The target is an HTH araC/xylS-type domain-containing protein from an unclassified Chryseobacterium.

Target sequence: MSKEIGTDYQLIAAIQKHILQHKGTVSSKDLENFSGYSERHLERKFEDYLGISPKKYTNIIRLHYFLSLMNQGISKENLTTLSYRAGYSDQSHLIREFKKNIGLTPKQYVKTENKMAVNFIEL

Starting minibinder sequence: MAEAFRLLRRAMRLAEEIGASPRIRRKLEEGMRIVEELAAREADDDDDDDDDEEEARRRAMLSELRLEFIVLLARLRIERERQRRRQ

Predicted structure:
Amino acid sequence: MSKEIGTDYQLIAAIQKHILQHKGTVSSKDLENFSGYSERHLERKFEDYLGISPKKYTNIIRLHYFLSLMNQGISKENLTTLSYRAGYSDQSHLIREFKKNIGLTPKQYVKTENKMAVNFIEL
Amino acid sequence: MAEAFRLLRRAMRLAEEIGASPRIRRKLEEGMRIVEELAAREADDDDDDDDDEEEARRRAMLSELRLEFIVLLARLRIERERQRRRQ
């Protein structure tokens, strides 16, 4: 517990991997417990090394996971089910994050039939 | 659009610096082609008859690629630091 301190690079690599393994379904508390460091400390180090916050990185990974579920033909499931499967608290939470990052609602996105970017990163 | 190009160029430079695998380089080259194609269509679509649906699609694709490039760039930065430590 008290011996999880490594170099800054090792800390950031471990946090990034942890977020990826959980497909973005981790909280700030989970990251604090995992690393042994405070949210503020992790935010500073993540910003220094990666140029984004852990929260923003986590949100991107979660949204990417949702996109992969939607594009794999699981899209026949309703948005509520997909939202929970991807780790969103409810459908409204998903729609807000999706529109903020993609610029469309999930319904509008499906109409574009966009599939090109989904396989770019294997998580 | 300009953001996606900037992230992609940064990722490509970093991938070359660290000697990234052929698979990573092919993914970056594919991303470059997609972004260039989307940019070329935007430049050629000065017609008032362009439908809003196609413009929305282009913006969504660029936004997706931007997110993918952010994640990829983060992974490449971690690998660069890993290599620097093993010198």

All structures and outcomes described here are computed predictions, not measurements, and real binding may differ.

The first candidate carries R85→L in the binder's third helix, where the arginine rests against target Y9. This variant is likely to bind about as well as the starting design, which remains the baseline. Leucine keeps the contact with Y9, suggesting that it does not depend on a positive charge.

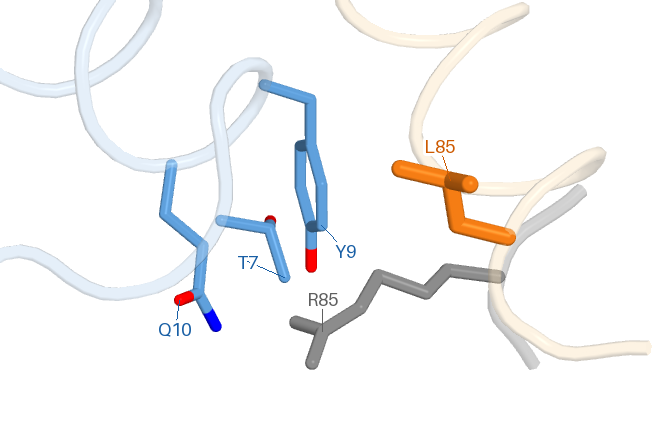
R85→L beside target T7, Y9 and Q10, with the old side chain in gray, the new in orange and target residues in blue. Here and below, any dashes link polar atoms that lie close in one sampled model; the text follows the consensus of the predictions, so the two can differ.

I78→A shortens a side chain on the same helix that nestles among target Y9, I12, A13, Q16 and L50. The variant is modelled as a compromised binder. Alanine only grazes Q16, so the likely cost is a largely hydrophobic patch left unfilled.

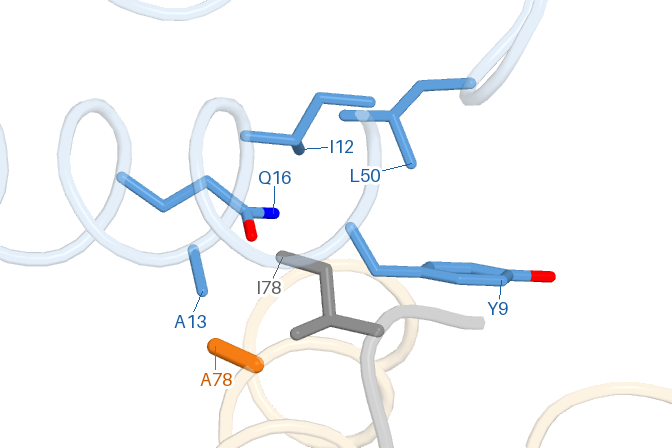
I78→A among target Y9, I12, A13, Q16 and L50.

The binder is next changed by R57→Q and E68→Y. R57 touches target T112, while E68 lies against target F120 and I121 and hydrogen-bonds to target H64 and the I121 backbone. No net effect on binding is predicted. Glutamine still meets T112, and tyrosine contacts target H64, F120 and L123, perhaps offsetting the lost hydrogen bonds with ring packing.

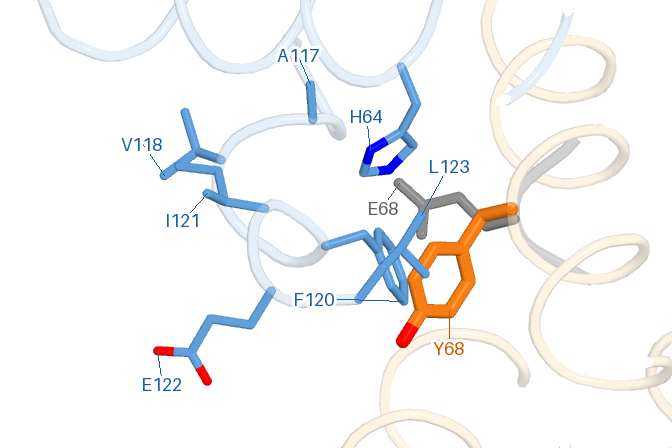
E68→Y with target H64, F120, I121 and L123.

L67→F enlarges a binder residue that contacts target I60 and N101. The resulting interface is likely worse than that of the baseline. The ring additionally reaches target L63 and I102, but binder E68 stops packing against target I121. The extra bulk may disturb the seating of the helix.

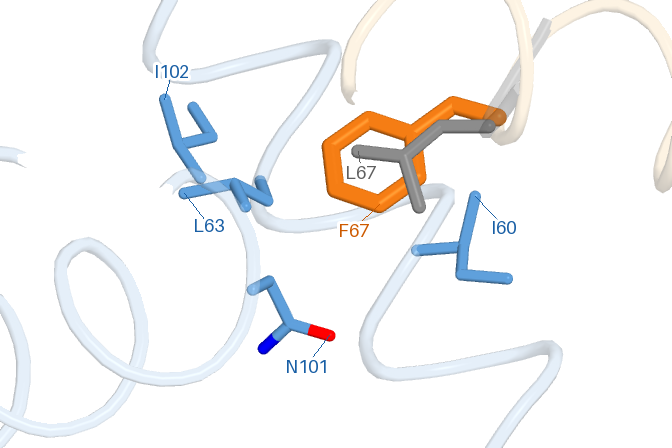
L67→F with target I60, L63, N101 and I102.

In the second helix, G31→S adds a side chain where the binder has no persistent target contact. The mutation appears to improve predicted binding and enters the baseline. Serine only brushes target V118 and F120, but binder R23 now touches target L123 and binder R75 hydrogen-bonds to its backbone, while binder E68 releases target I121. The benefit may be indirect, through a small adjustment of the helices.

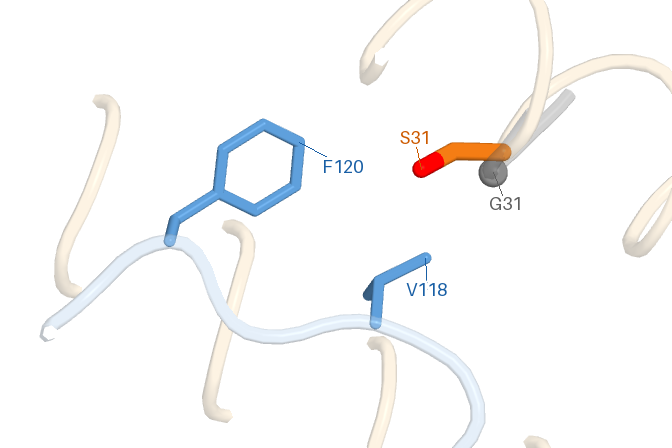
G31→S near target V118 and F120.

I24→M alters a second-helix residue at the fringe of target F120 and L123. Versus the baseline, this candidate is predicted to be an equally good binder, and it is not retained. Methionine settles against F120 and binder E68 regains target I121, but binder R23 and K27 lose target L123, so gains and losses plausibly cancel.

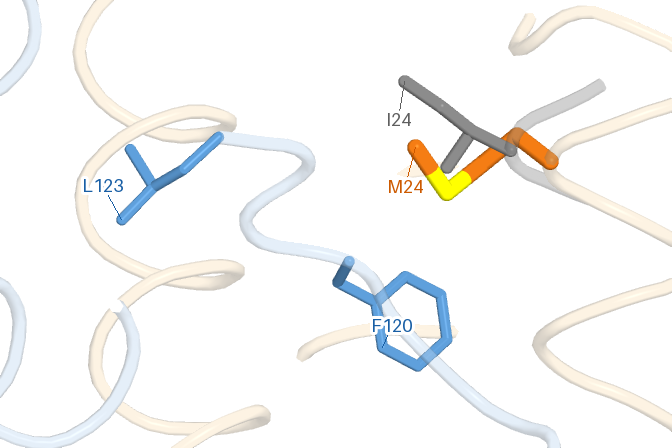
I24→M beside target F120 and L123.

L67→Y and V71→N together alter the middle of the third helix, where L67 touches target I60 and V71 meets target Y57, I61 and I121. The variant is expected to bind far less avidly than the baseline. No reliable placement on the target emerges. A polar amide may be poorly suited to the valine's hydrophobic surroundings, although the tyrosine could also contribute.

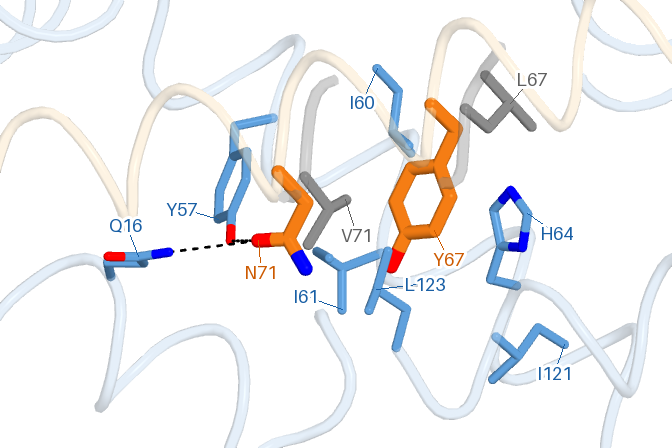
L67→Y and V71→N with target Y57, I60, I61, H64 and I121.

Another pairing is L67→D, beside target I60, with I78→L, at a position touching target I12, A13, Q16 and L50. This variant behaves in the prediction as an improved binder, and both mutations join G31→S in the baseline. Aspartate keeps I60 and takes over the hydrogen bond to target H64 from binder E68, while binder R66 gains hydrogen bonds to target N101. L78 keeps the isoleucine's partners and adds target Y9. The gain could come from the rearranged polar network, the leucine's fit, or both.

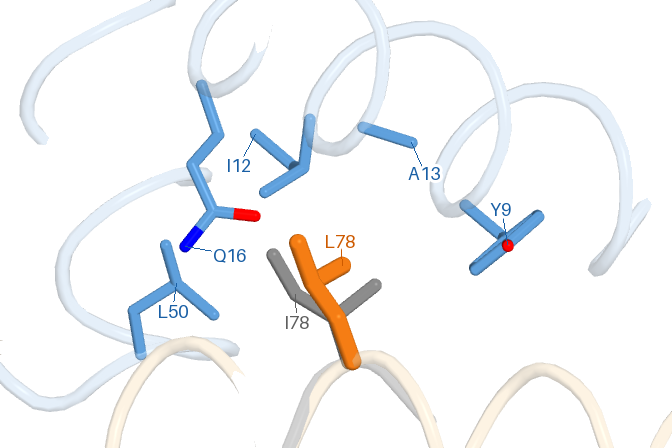
I78→L among target Y9, I12, A13, Q16 and L50.

The binder is then changed by E64→W and L78→F. E64 lies against target H64, L67, Y109 and M116 and hydrogen-bonds to Y109, while L78 fills the patch around target I12. What follows for predicted binding is severe impairment. The binder shifts, with tryptophan leaving Y109 for target I60, L63, H64, N101 and I102, and phenylalanine touching only target K17. One or both rings are probably too large for the original arrangement.

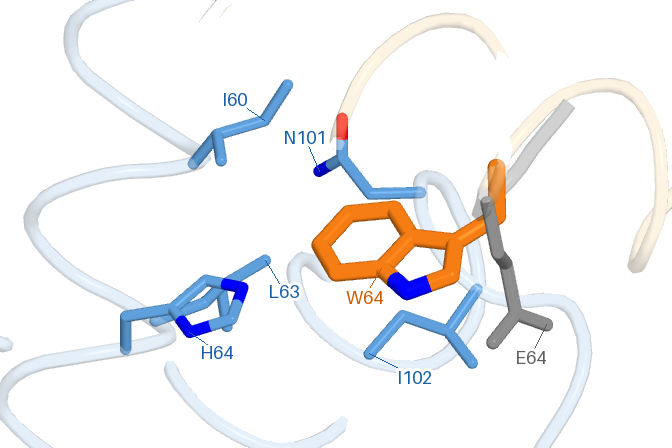
E64→W with target I60, L63, H64, N101 and I102, the old binder superimposed on the new pose.

D67→Y alone replaces the aspartate that touches target I60 and hydrogen-bonds to target H64. The modelled interface is worse than the baseline's. Tyrosine keeps I60 but gives up H64 and bonds to target N101, to which binder R66 loses its hydrogen bonds. As with phenylalanine, a ring here seems to disrupt neighbouring interactions.

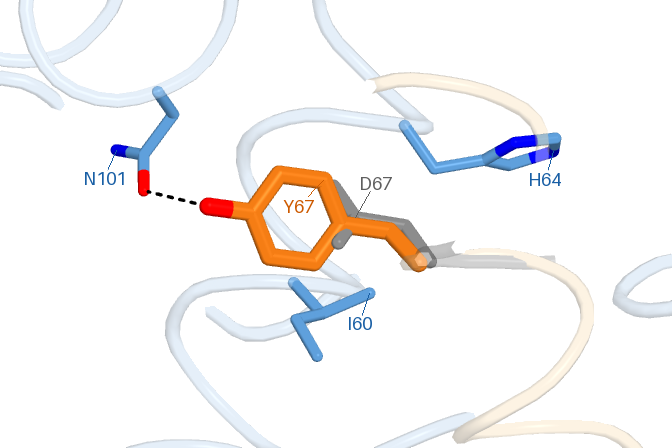
D67→Y with target I60, H64 and N101.

R57→H, V71→W and R75→L come as a group. R57 contacts target T112, V71 sits against target Y57, I61 and I121, and R75 hydrogen-bonds to the target backbone at F120 and L123. The mutations appear to impair binding greatly, with no dependable complex predicted. Tryptophan may overfill the valine's site, and a leucine side chain cannot replace the arginine's hydrogen bonds, but neither effect is isolated.

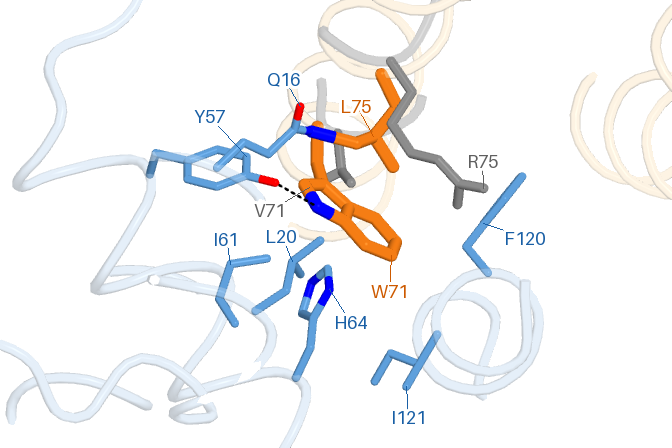
V71→W and R75→L with target Y57, I61, F120 and I121.

D67→H and L78→Y replace, respectively, the binder's partner for target I60 and H64 and the leucine among target Y9, I12, A13, Q16 and L50. Versus the baseline, this candidate is predicted to be much the weaker binder. Its position is too uncertain for contacts to be assigned, though crowding would be consistent with the earlier rings at both sites.

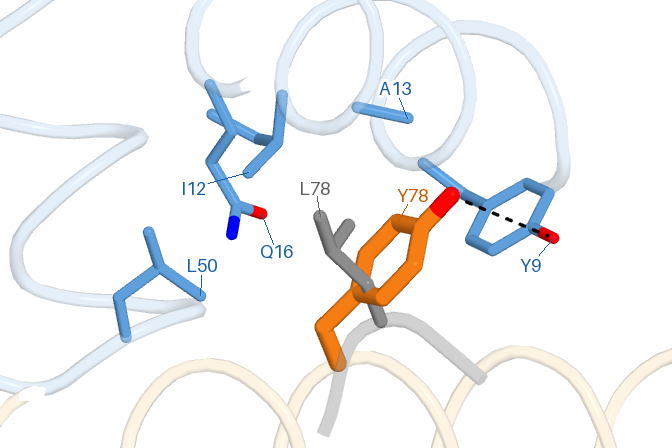
L78→Y among target Y9, I12, A13, Q16 and L50.

E53→L, E64→Q and R85→L span the third helix. E53 has no lasting target contact, E64 lies among target H64, L67, Y109 and M116, and R85 rests on target Y9. The variant is expected to bind more avidly than the baseline, and all three mutations are carried forward. L53 reaches target K111 and T112, Q64 keeps the hydrogen bond to Y109 and adds one to target N114, and L85 covers target I5 and G6 as well as Y9. Unlike glutamate, glutamine can donate as well as accept hydrogen bonds, which may suit this site. R85→L alone was neutral on an earlier baseline, hinting that the other mutations matter, but their shares are unresolved.

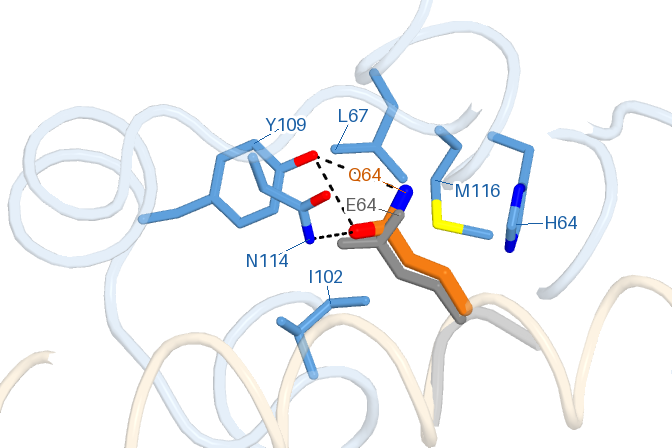
E64→Q with target H64, L67, Y109, N114 and M116.

S63→A removes the hydroxyl from a serine that touches target I102 and hydrogen-bonds to the backbone of target N101. The variant is modelled as a binder equivalent to the baseline, which stands. Alanine preserves the I102 contact, so the hydrogen bond seems to contribute little.

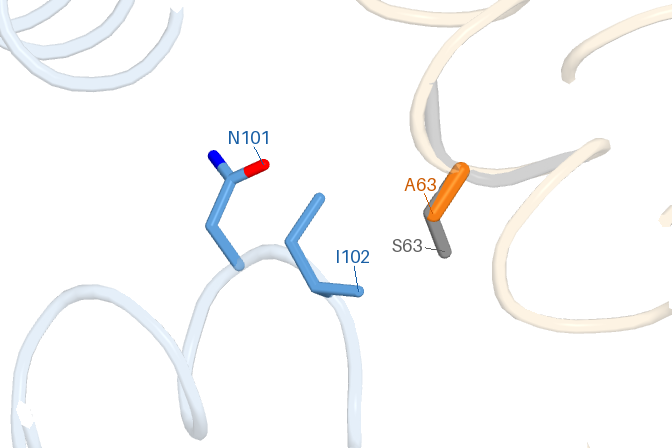
S63→A beside target N101 and I102.

The binder is next changed by I18→V, E68→Q and R75→P. I18, in the first helix, makes no stable target contact, E68 hydrogen-bonds to the target backbone at F120 and I121, and R75 now only skims target Q16 and F120. The predicted consequence is impaired binding. V18 stays out of the interface, and Q68 keeps the F120 bond but trades the I121 bond for others to target H64 and N119. These contacts do not readily explain the loss, and distortion of the helix by proline is one possibility.

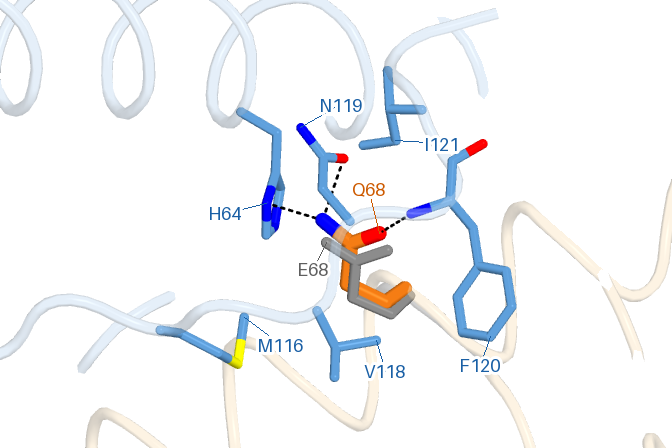
E68→Q with target H64, N119, F120 and I121.

A56→G, I70→K and R82→N alter binder residues that lean on target L104, I60 and Y9, respectively. The interface is likely far worse than that of the baseline. The prediction yields no trustworthy bound arrangement. Glycine may loosen the helix, lysine brings charge to a hydrophobic contact, and asparagine may fall short of Y9, but the effects cannot be separated.

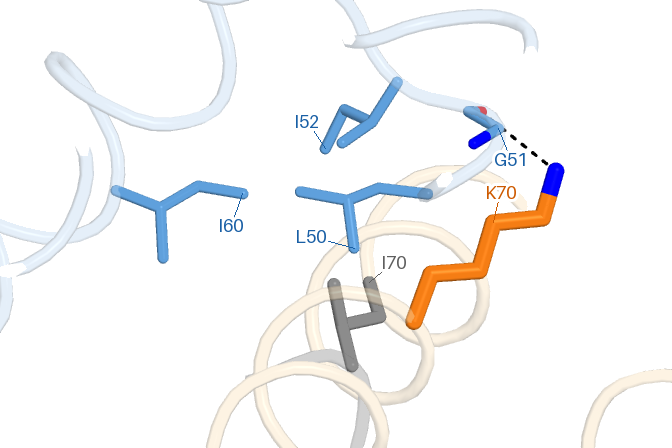
I70→K with target L50, G51, I52 and I60.

A56→Q lengthens the binder side chain next to target L104. It appears to have no effect on predicted binding and is not kept. Glutamine maintains the contact, suggesting that there is room here for a longer polar residue but little to gain from it.

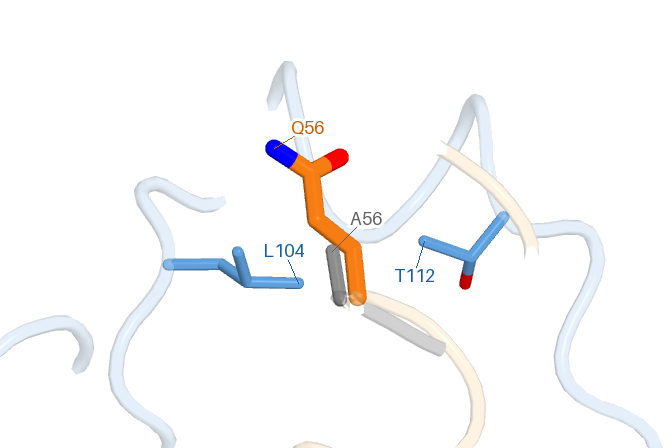
A56→Q near target L104 and T112.

The best design overall carries G31→S, E53→L, E64→Q, L67→D, I78→L and R85→L. It is predicted to bind far better than the starting design, with a confidently modelled interface.

Final sequence: MAEAFRLLRRAMRLAEEIGASPRIRRKLEESMRIVEELAAREADDDDDDDDDLEEARRRAMLSQLRDEFIVLLARLRLERERQRLRQ

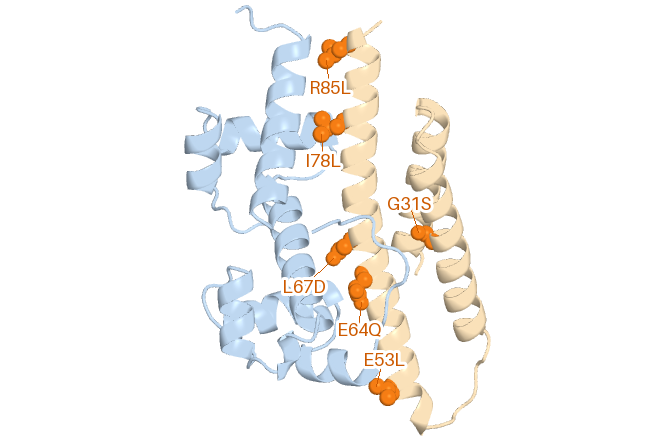
The final complex, with the target in pale blue, the binder in pale orange and side chains that differ from the start as orange spheres.

Against this target, the predictions favor a long helix that combines aliphatic packing with a compact polar centre. Binder position 78 suits leucine or isoleucine against target Y9, I12, A13 and L50, while binder I70 and V71 cover target Y57, I60, I61 and I121. Leucines at binder positions 53 and 85 extend the contact at either end. In the centre, binder Q64 hydrogen-bonds to target Y109 and N114, D67 to target H64 and N101, R66 to target N101, and E68 to the target backbone at F120 and I121. The second helix, with serine preferred to glycine at position 31, adds packing around target V118 and F120.

Binder positions 24, 56, 63 and 85 each tolerate the single substitution tried. The predictions disfavor alanine at 78 and aromatic rings at 67. On the less certain evidence of combined mutations, they also disfavor large rings at 64, 71 and 78, polar or charged residues at 70 and 71, and glycine or proline within the third helix.